Nanobody design against a bacterial DUF7716 domain-containing protein

An aspartate, set between a leucine and an isoleucine on a strand, marked the binding site on this bacterial DUF7716 domain-containing protein. Other acidic residues and patches of hydrophobic surface lay around it. The structures and binding effects described here all came from computation, and none was measured.

Target sequence: MNLDKFYRRKISISEVIDCARLFNDDDTDKFAKFPYIYISSDEDESILDLETVCYLDNGPKIMDGKEVFPDFVNENGLDILCSGDVFMDVYDDLDERYPNFTKDQFIDALNYYMDNDDYIEF

Starting nanobody (VHH) sequence: QVQLQESGGGLVQAGGSLRLSCAASGSIFDKLRVGWYRQAPGKQRELVAVIRRRYKRYADSVKGRFTISRDNAKNTVYLQMDSLRPEDTAVYYCNAYDPRGAVDGYWGQGTQVTVSS

Predicted complex (target, then binder):
């Protein structure tokens, strides 16, 4: 799945969940990685909801032992919300255990995982 | 002007656990990315884990065994190291930096972790 048209523009978490579904359903590139999710540095990320505005971009590169984030992220005052791997790990856990999960259940699971380093139990 | 102090290193048998602490002085600690790095003799320093707000990242070699966390009230970041292996033997360093500033940031003195077989 090519998500490039969504990169570097405002997108809601609700829409990112739609991207995750399409990414999960597309098996044409088994090495593809889901993009990193960023939000404004001014945004309070302690509790997320479906209308939270975020941005997709590449993950950081490791240069000289430290993370170097994309120019777009640095130039627009953005901060990392979560990696694509974490977002998809939460998605895959729900898809396996609660296959008819709602977006509200997903956001609860994401918030729980980010707070507890563990998967939510409904 | 941030000073970092690592603690919690020591000698432990393989399979054991240690918890490292990185205590910070200074009011801007909550705005910095904090990471644990390690350097074994004759090797380059490598990233072990980083934390920023709720975002966390781990080196592949430690995923599932190490957990990074922070306590903002204490200005302290922790590295819980479980299922330790001899290849985890290294000096562990805490680093705090602002990635937007593209500077090295602040380093602690390091704490030795030695895992015996």

Residues were numbered sequentially along each chain, without an antibody numbering scheme. At the start, binder R33 in CDR1 and R52 in CDR2 formed salt bridges with that aspartate, target D79. Binder R54, K56 and R57 paired with other target acids. Each candidate was made by editing the parent sequence, meaning the best design so far, and was compared with it.

The first candidate combined R54→Q and R57→Q in CDR2 with P99→E in CDR3, and was predicted to strengthen binding. Binder R54 had bridged to target E45 and D115, whereas Q54 rested against target Y113, M114 and D117. Binder Q57 exchanged the arginine's salt bridge with target E67 for a hydrogen bond to the target P60 backbone. Position 99 had no lasting contact either way. The pose shifted, bringing framework L47 against target I62, G65 and E67. No single edit could be credited, and all three entered the parent sequence.

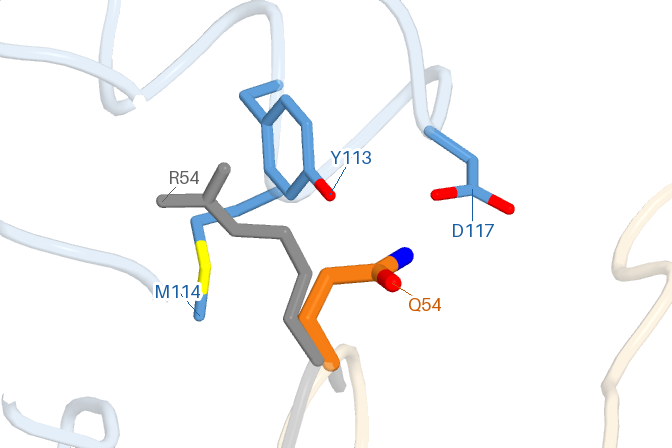
R54→Q near target Y113, M114 and D117, with the old binder overlaid on the new pose, the old side chain gray, the new one orange and target residues blue. Throughout, dashed lines are the polar contacts of just the one model drawn; the text counts only contacts that most of the models share.

R33→H in CDR1, Y58→V in CDR2 and R100→L in CDR3 were together predicted to weaken binding greatly. Binder R33 had paired with target E67 and D79. Binder R100 had bridged to target D79, lain against F69 and hydrogen-bonded to N74 and the L78 backbone. Neither replacement kept a stable contact, while position 58 still only grazed target I62. Losing positive charge around target D79 was a likely cause.

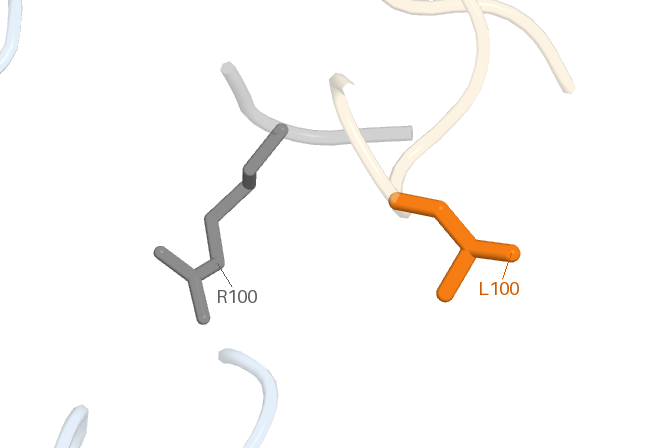
R100→L, with the old binder overlaid on the new pose and no target residue near enough to draw.

On its own, R100→S was predicted to be strongly deleterious. Serine kept none of the arginine's contacts with target F69, N74, L78 and D79. This site seemed to need both the reach and the charged, hydrogen-bonding tip of arginine.

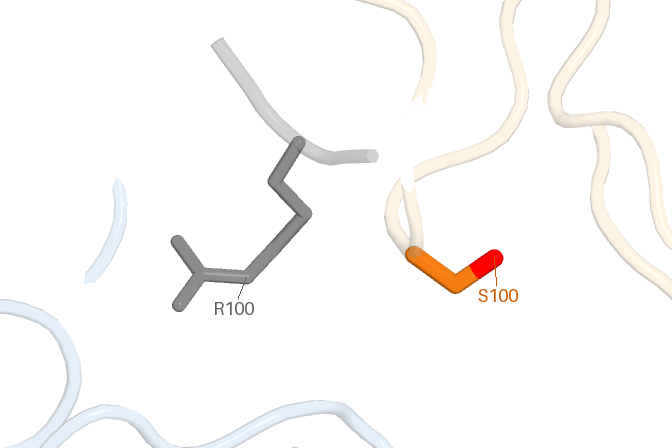
R100→S, with the old binder overlaid on the new pose and no target residue within drawing range.

The CDR2 edit R53→K was predicted to weaken binding sharply. Arginine had formed a salt bridge with target D115 and a hydrogen bond to the E45 backbone, besides touching E45 and M114. Lysine kept only the M114 contact. With the charge unchanged, the broader hydrogen-bonding group of arginine probably made the difference.

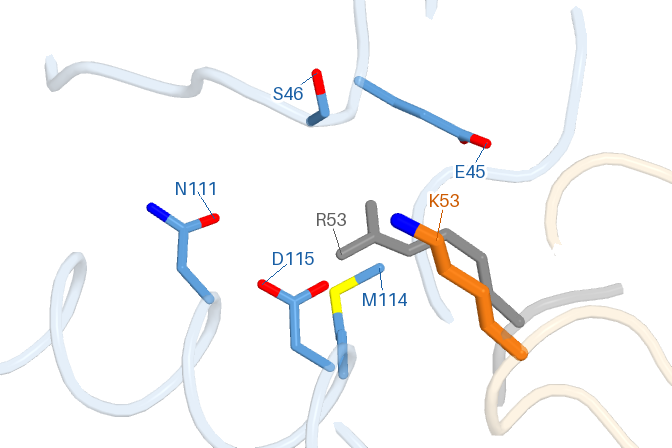
R53→K beside target E45, M114 and D115.

Q57→V was predicted to be deleterious. Valine still lay against target K61 and I62, but its side chain could not hydrogen-bond to the P60 backbone. Binder R33 also lost its salt bridge with target D79, and either loss may have contributed.

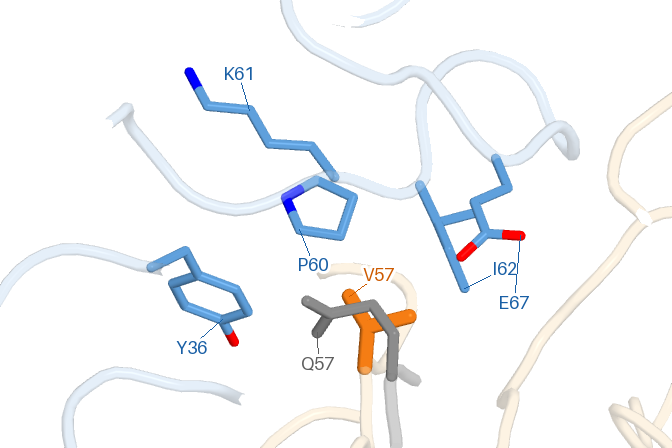
Q57→V beside target P60, K61 and I62.

For V50→E and Y55→F in CDR2, combined with R100→T, the prediction was much weaker binding. The complex could not be modelled reliably, so the new contacts were unknown. The edits removed binder R100, deleted the Y55 hydroxyl that could bond to target E67, and put an acid where V50 had grazed that same glutamate. Any of these could have hurt.

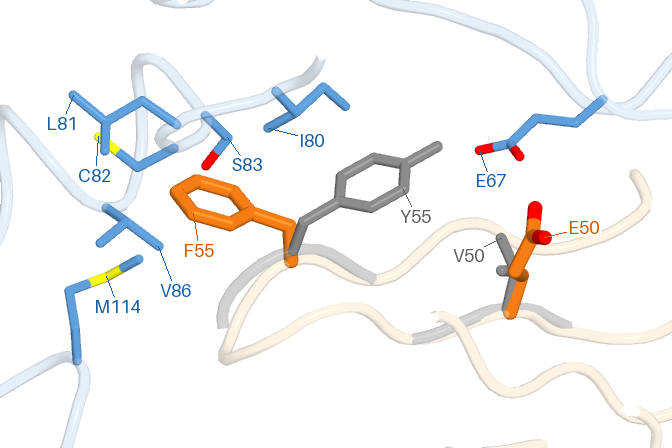
Y55→F and V50→E, overlaid on the parent's pose, near target E67, I80 and S83.

A candidate carrying I28→T in CDR1, R53→K and Q54→E was predicted to be highly deleterious. Position 28 stayed clear of the target. Binder K53 did bridge to target D115 here, but lost the arginine's contacts with E45. Binder E54 moved from the glutamine's site to target I80, C82 and S83. Binder R33 and R52 also lost salt bridges, so the cost could not be traced to one edit.

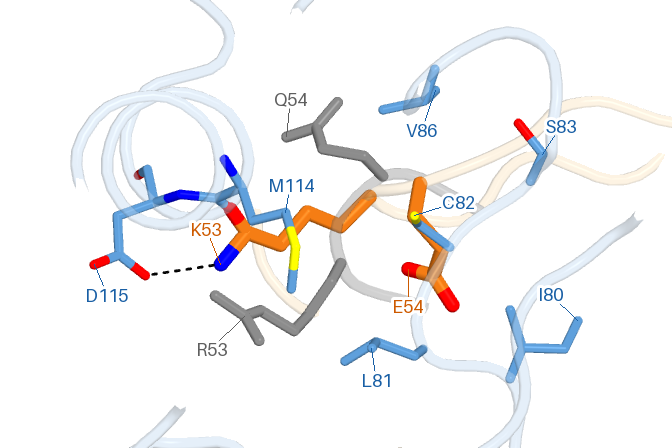
R53→K and Q54→E among target I80, C82, S83, M114 and D115.

R53→H and Q57→Y, with Y97→D in CDR3, were predicted to weaken binding substantially. Binder H53 touched target E45 and M114 without bridging to D115, and binder Y57 lay on target I62 without bonding to P60. Binder D97 gained a salt bridge with target K66, but the pose shifted and binder L47 lost contacts. The new charge pair apparently could not offset these losses.

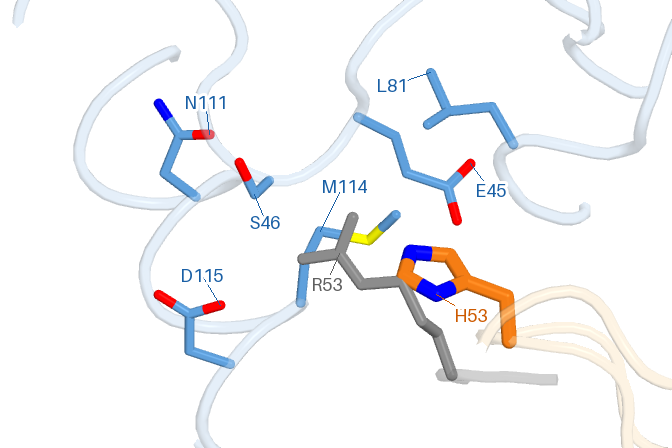
R53→H near target E45, M114 and D115.

Far weaker binding was predicted for R33→E, Y55→W and Y97→D together. Binder E33 made no lasting contact where arginine had paired with target E67 and D79, as might be expected of an acid facing acids. Binder W55 kept the tyrosine's packing on target Y36, P60 and I80, but hydrogen-bonded to Y36 instead of E67. Binder D97 found no partner this time.

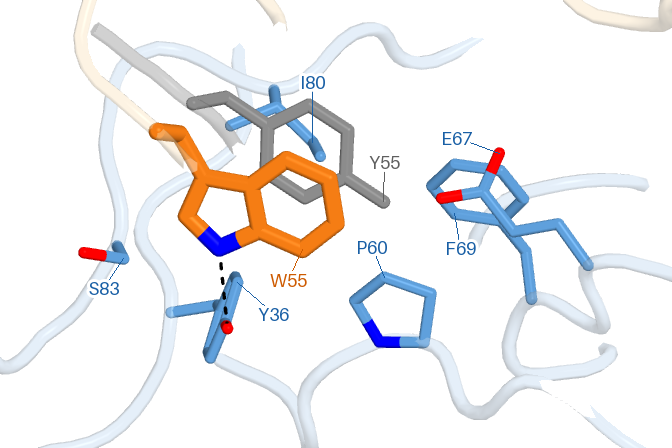
Y55→W among target Y36, P60, E67, I80 and S83.

Q54→G was predicted to be beneficial. The glutamine's contacts with target Y113, M114 and D117 gave way to a main-chain hydrogen bond between binder G54 and target S83. Binder R53 left target E45 and gained a hydrogen bond to N111, while framework N72 bonded to the target D115 backbone. Removing the side chain may have let the loop settle more favorably. This candidate became the parent sequence.

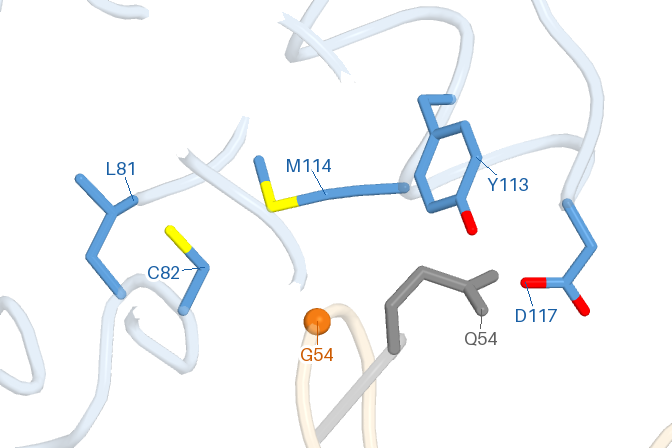
Q54→G near target C82, Y113, M114 and D117.

The CDR2 edits R52→K, R53→K and G54→E were jointly predicted to weaken binding. Binder K52 kept the salt bridge with target D79 and added one with E45. Binder K53 held target D115 but lost N111 and M114. Binder E54 lay against target C82, V86 and Y113, a largely nonpolar setting that probably suited a charge poorly. The bond from binder N72 also disappeared.

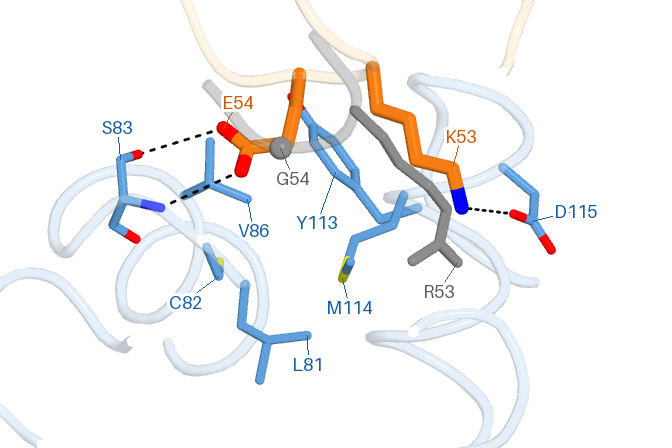
G54→E and R53→K near target C82, V86, Y113, M114 and D115.

R53→A, Y58→D and Y97→I made a candidate that was predicted to be deleterious. Alanine only brushed target L81 and M114, giving up the arginine's bonds to N111 and D115. Binder positions 58 and 97 had little contact before or after, which pointed toward position 53 without isolating it. Framework R70 gained a salt bridge with target D117.

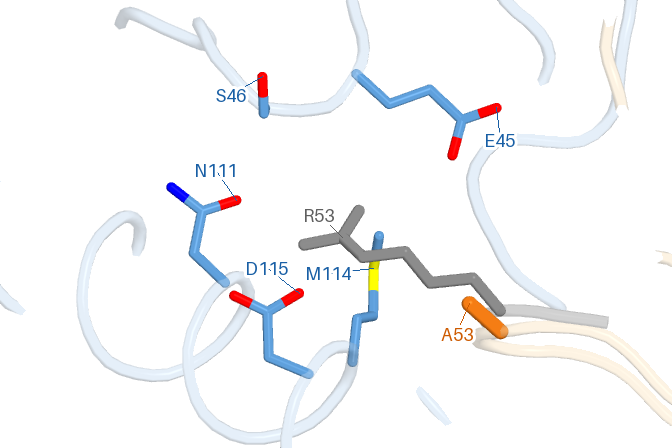
R53→A near target N111, M114 and D115.

Combining R53→E, Y58→V and R100→L was predicted to weaken binding severely. Binder E53 sat close to target E45 and D115, replacing a salt bridge with likely repulsion. Binder L100 again lost the arginine's hold on the target D79 region, and V58 remained at the margin of the interface.

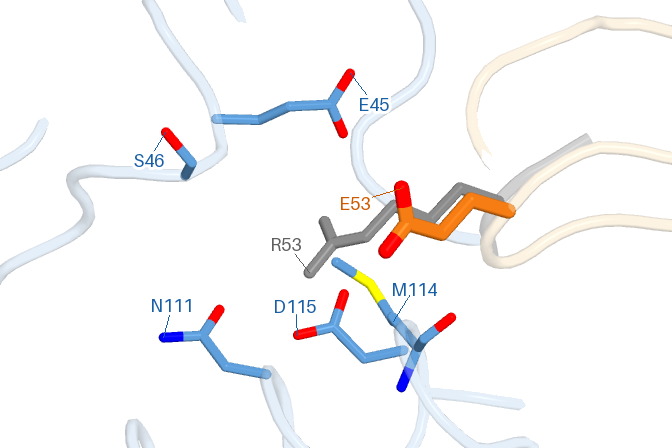
R53→E near target E45, M114 and D115.

R53→P alone was predicted to weaken binding. Proline stayed against target M114 but had no polar group to offer N111 or D115. Nonpolar contact seemed to supply only part of what arginine provided.

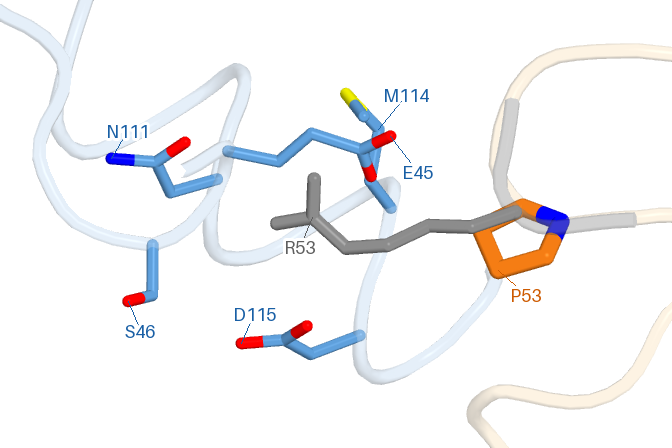
R53→P beside target N111, M114 and D115.

Within CDR2, V50→W, G54→L and Y55→A were together predicted to be strongly deleterious. Binder W50 reached target E67 and I80, and binder L54 packed among target C82, L110, Y113 and M114 while keeping the main-chain bond to S83. Binder A55, however, lost the tyrosine's contacts with target Y36, P60 and E67. The pose shifted and binder L47 left target G65 and E67, suggesting that the redistributed bulk fitted poorly.

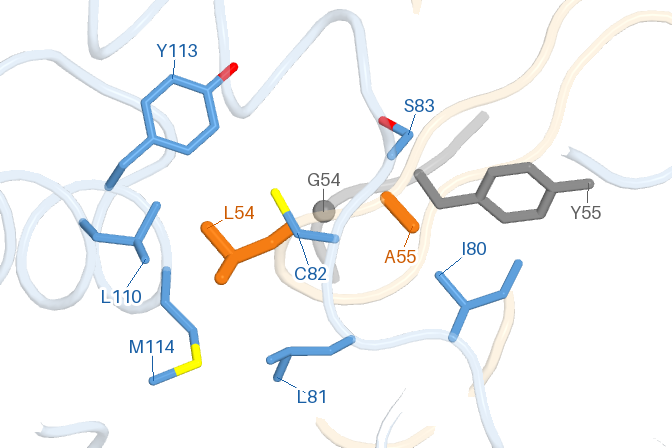
G54→L and Y55→A among target I80, C82, S83, L110, Y113 and M114.

Weaker binding was predicted for R52→F, G54→I and Y58→F. Binder F52 traded the salt bridge with target D79 for packing on I80. Binder I54 lay against target V86, Y113, M114 and D117 but lacked the glycine's bond to S83, and F58 still hardly met target I62. Binder R53 and N72 lost hydrogen bonds too. The added packing apparently did not repay the lost polar contacts.

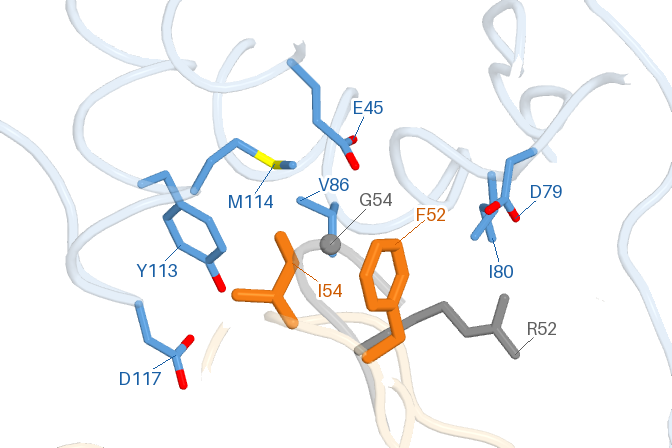
G54→I and R52→F near target D79, I80, V86, Y113 and M114.

The single edit V50→Y was predicted to weaken binding greatly. Valine had only grazed target I62 and E67, whereas tyrosine pressed against both and hydrogen-bonded to E67. The pose shifted, separating binder L47 from target G65 and E67, and binder A59 from target I62. The ring probably acted as a wedge.

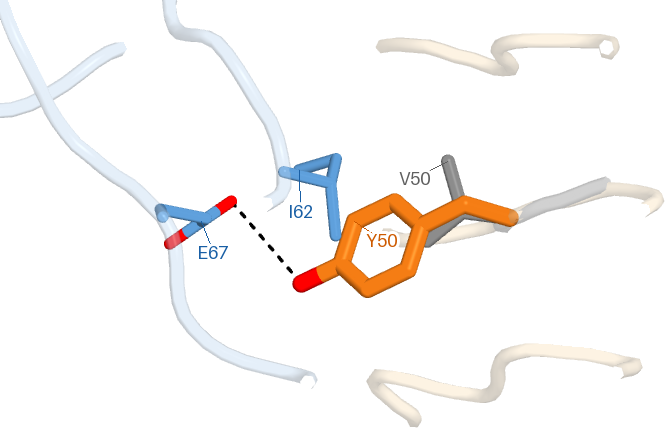
V50→Y beside target I62 and E67, with the old binder overlaid on the new pose.

Q57→R, which restored the starting residue, was predicted to be highly deleterious. Like glutamine, arginine bonded to the target P60 backbone and lay on I62, so its own contacts did not explain the result. Binder L47 and A59 lost contacts, however, hinting that the longer, charged side chain disturbed its neighbors.

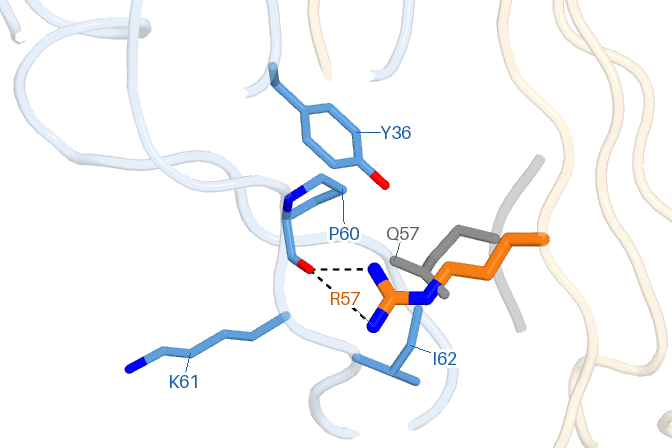
Q57→R beside target P60, K61 and I62.

With R53→S, binding was predicted to weaken sharply. Serine touched target M114 and hydrogen-bonded to its backbone, but the bonds to N111 and D115 were gone. The contacts did not explain why it fared worse than proline.

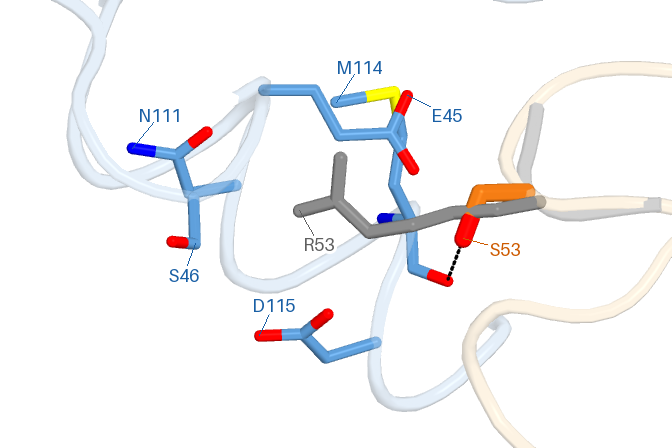
R53→S beside target N111, M114 and D115.

The best design overall was the Q54→G candidate, which differed from the start by R54→G, R57→Q and P99→E. It was predicted to bind far more strongly than the starting nanobody, and its interface was modelled with moderate confidence.

Final sequence: QVQLQESGGGLVQAGGSLRLSCAASGSIFDKLRVGWYRQAPGKQRELVAVIRRGYKQYADSVKGRFTISRDNAKNTVYLQMDSLRPEDTAVYYCNAYDERGAVDGYWGQGTQVTVSS

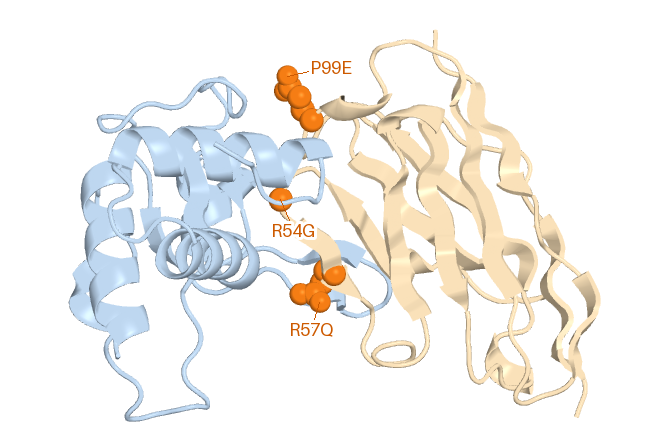
The whole final complex, with the target pale blue, the binder pale orange and side chains that differ from the start as orange spheres.

For this target, the predictions favored arginine at binder position 100, facing target D79, F69 and N74, and at position 53, facing target N111, M114 and D115. Single edits supported both, and even lysine was a poor substitute at 53. Binder R33 and R52 added positive charge at target D79, and Y55 covered target Y36, P60 and I80 while bonding to E67. These three were changed only alongside other edits, so their individual importance was less certain.

The predictions also favored glycine at binder position 54, with its backbone bonded to target S83, and neutral, hydrogen-bonding glutamine at 57, by the target P60 backbone. Keeping the small valine at 50 appeared to leave room for binder L47 and A59 against the target stretch from I62 to E67. They argued against bulk at 50, acids facing the target's acidic residues, and arginine at 57, despite the acidity of the site.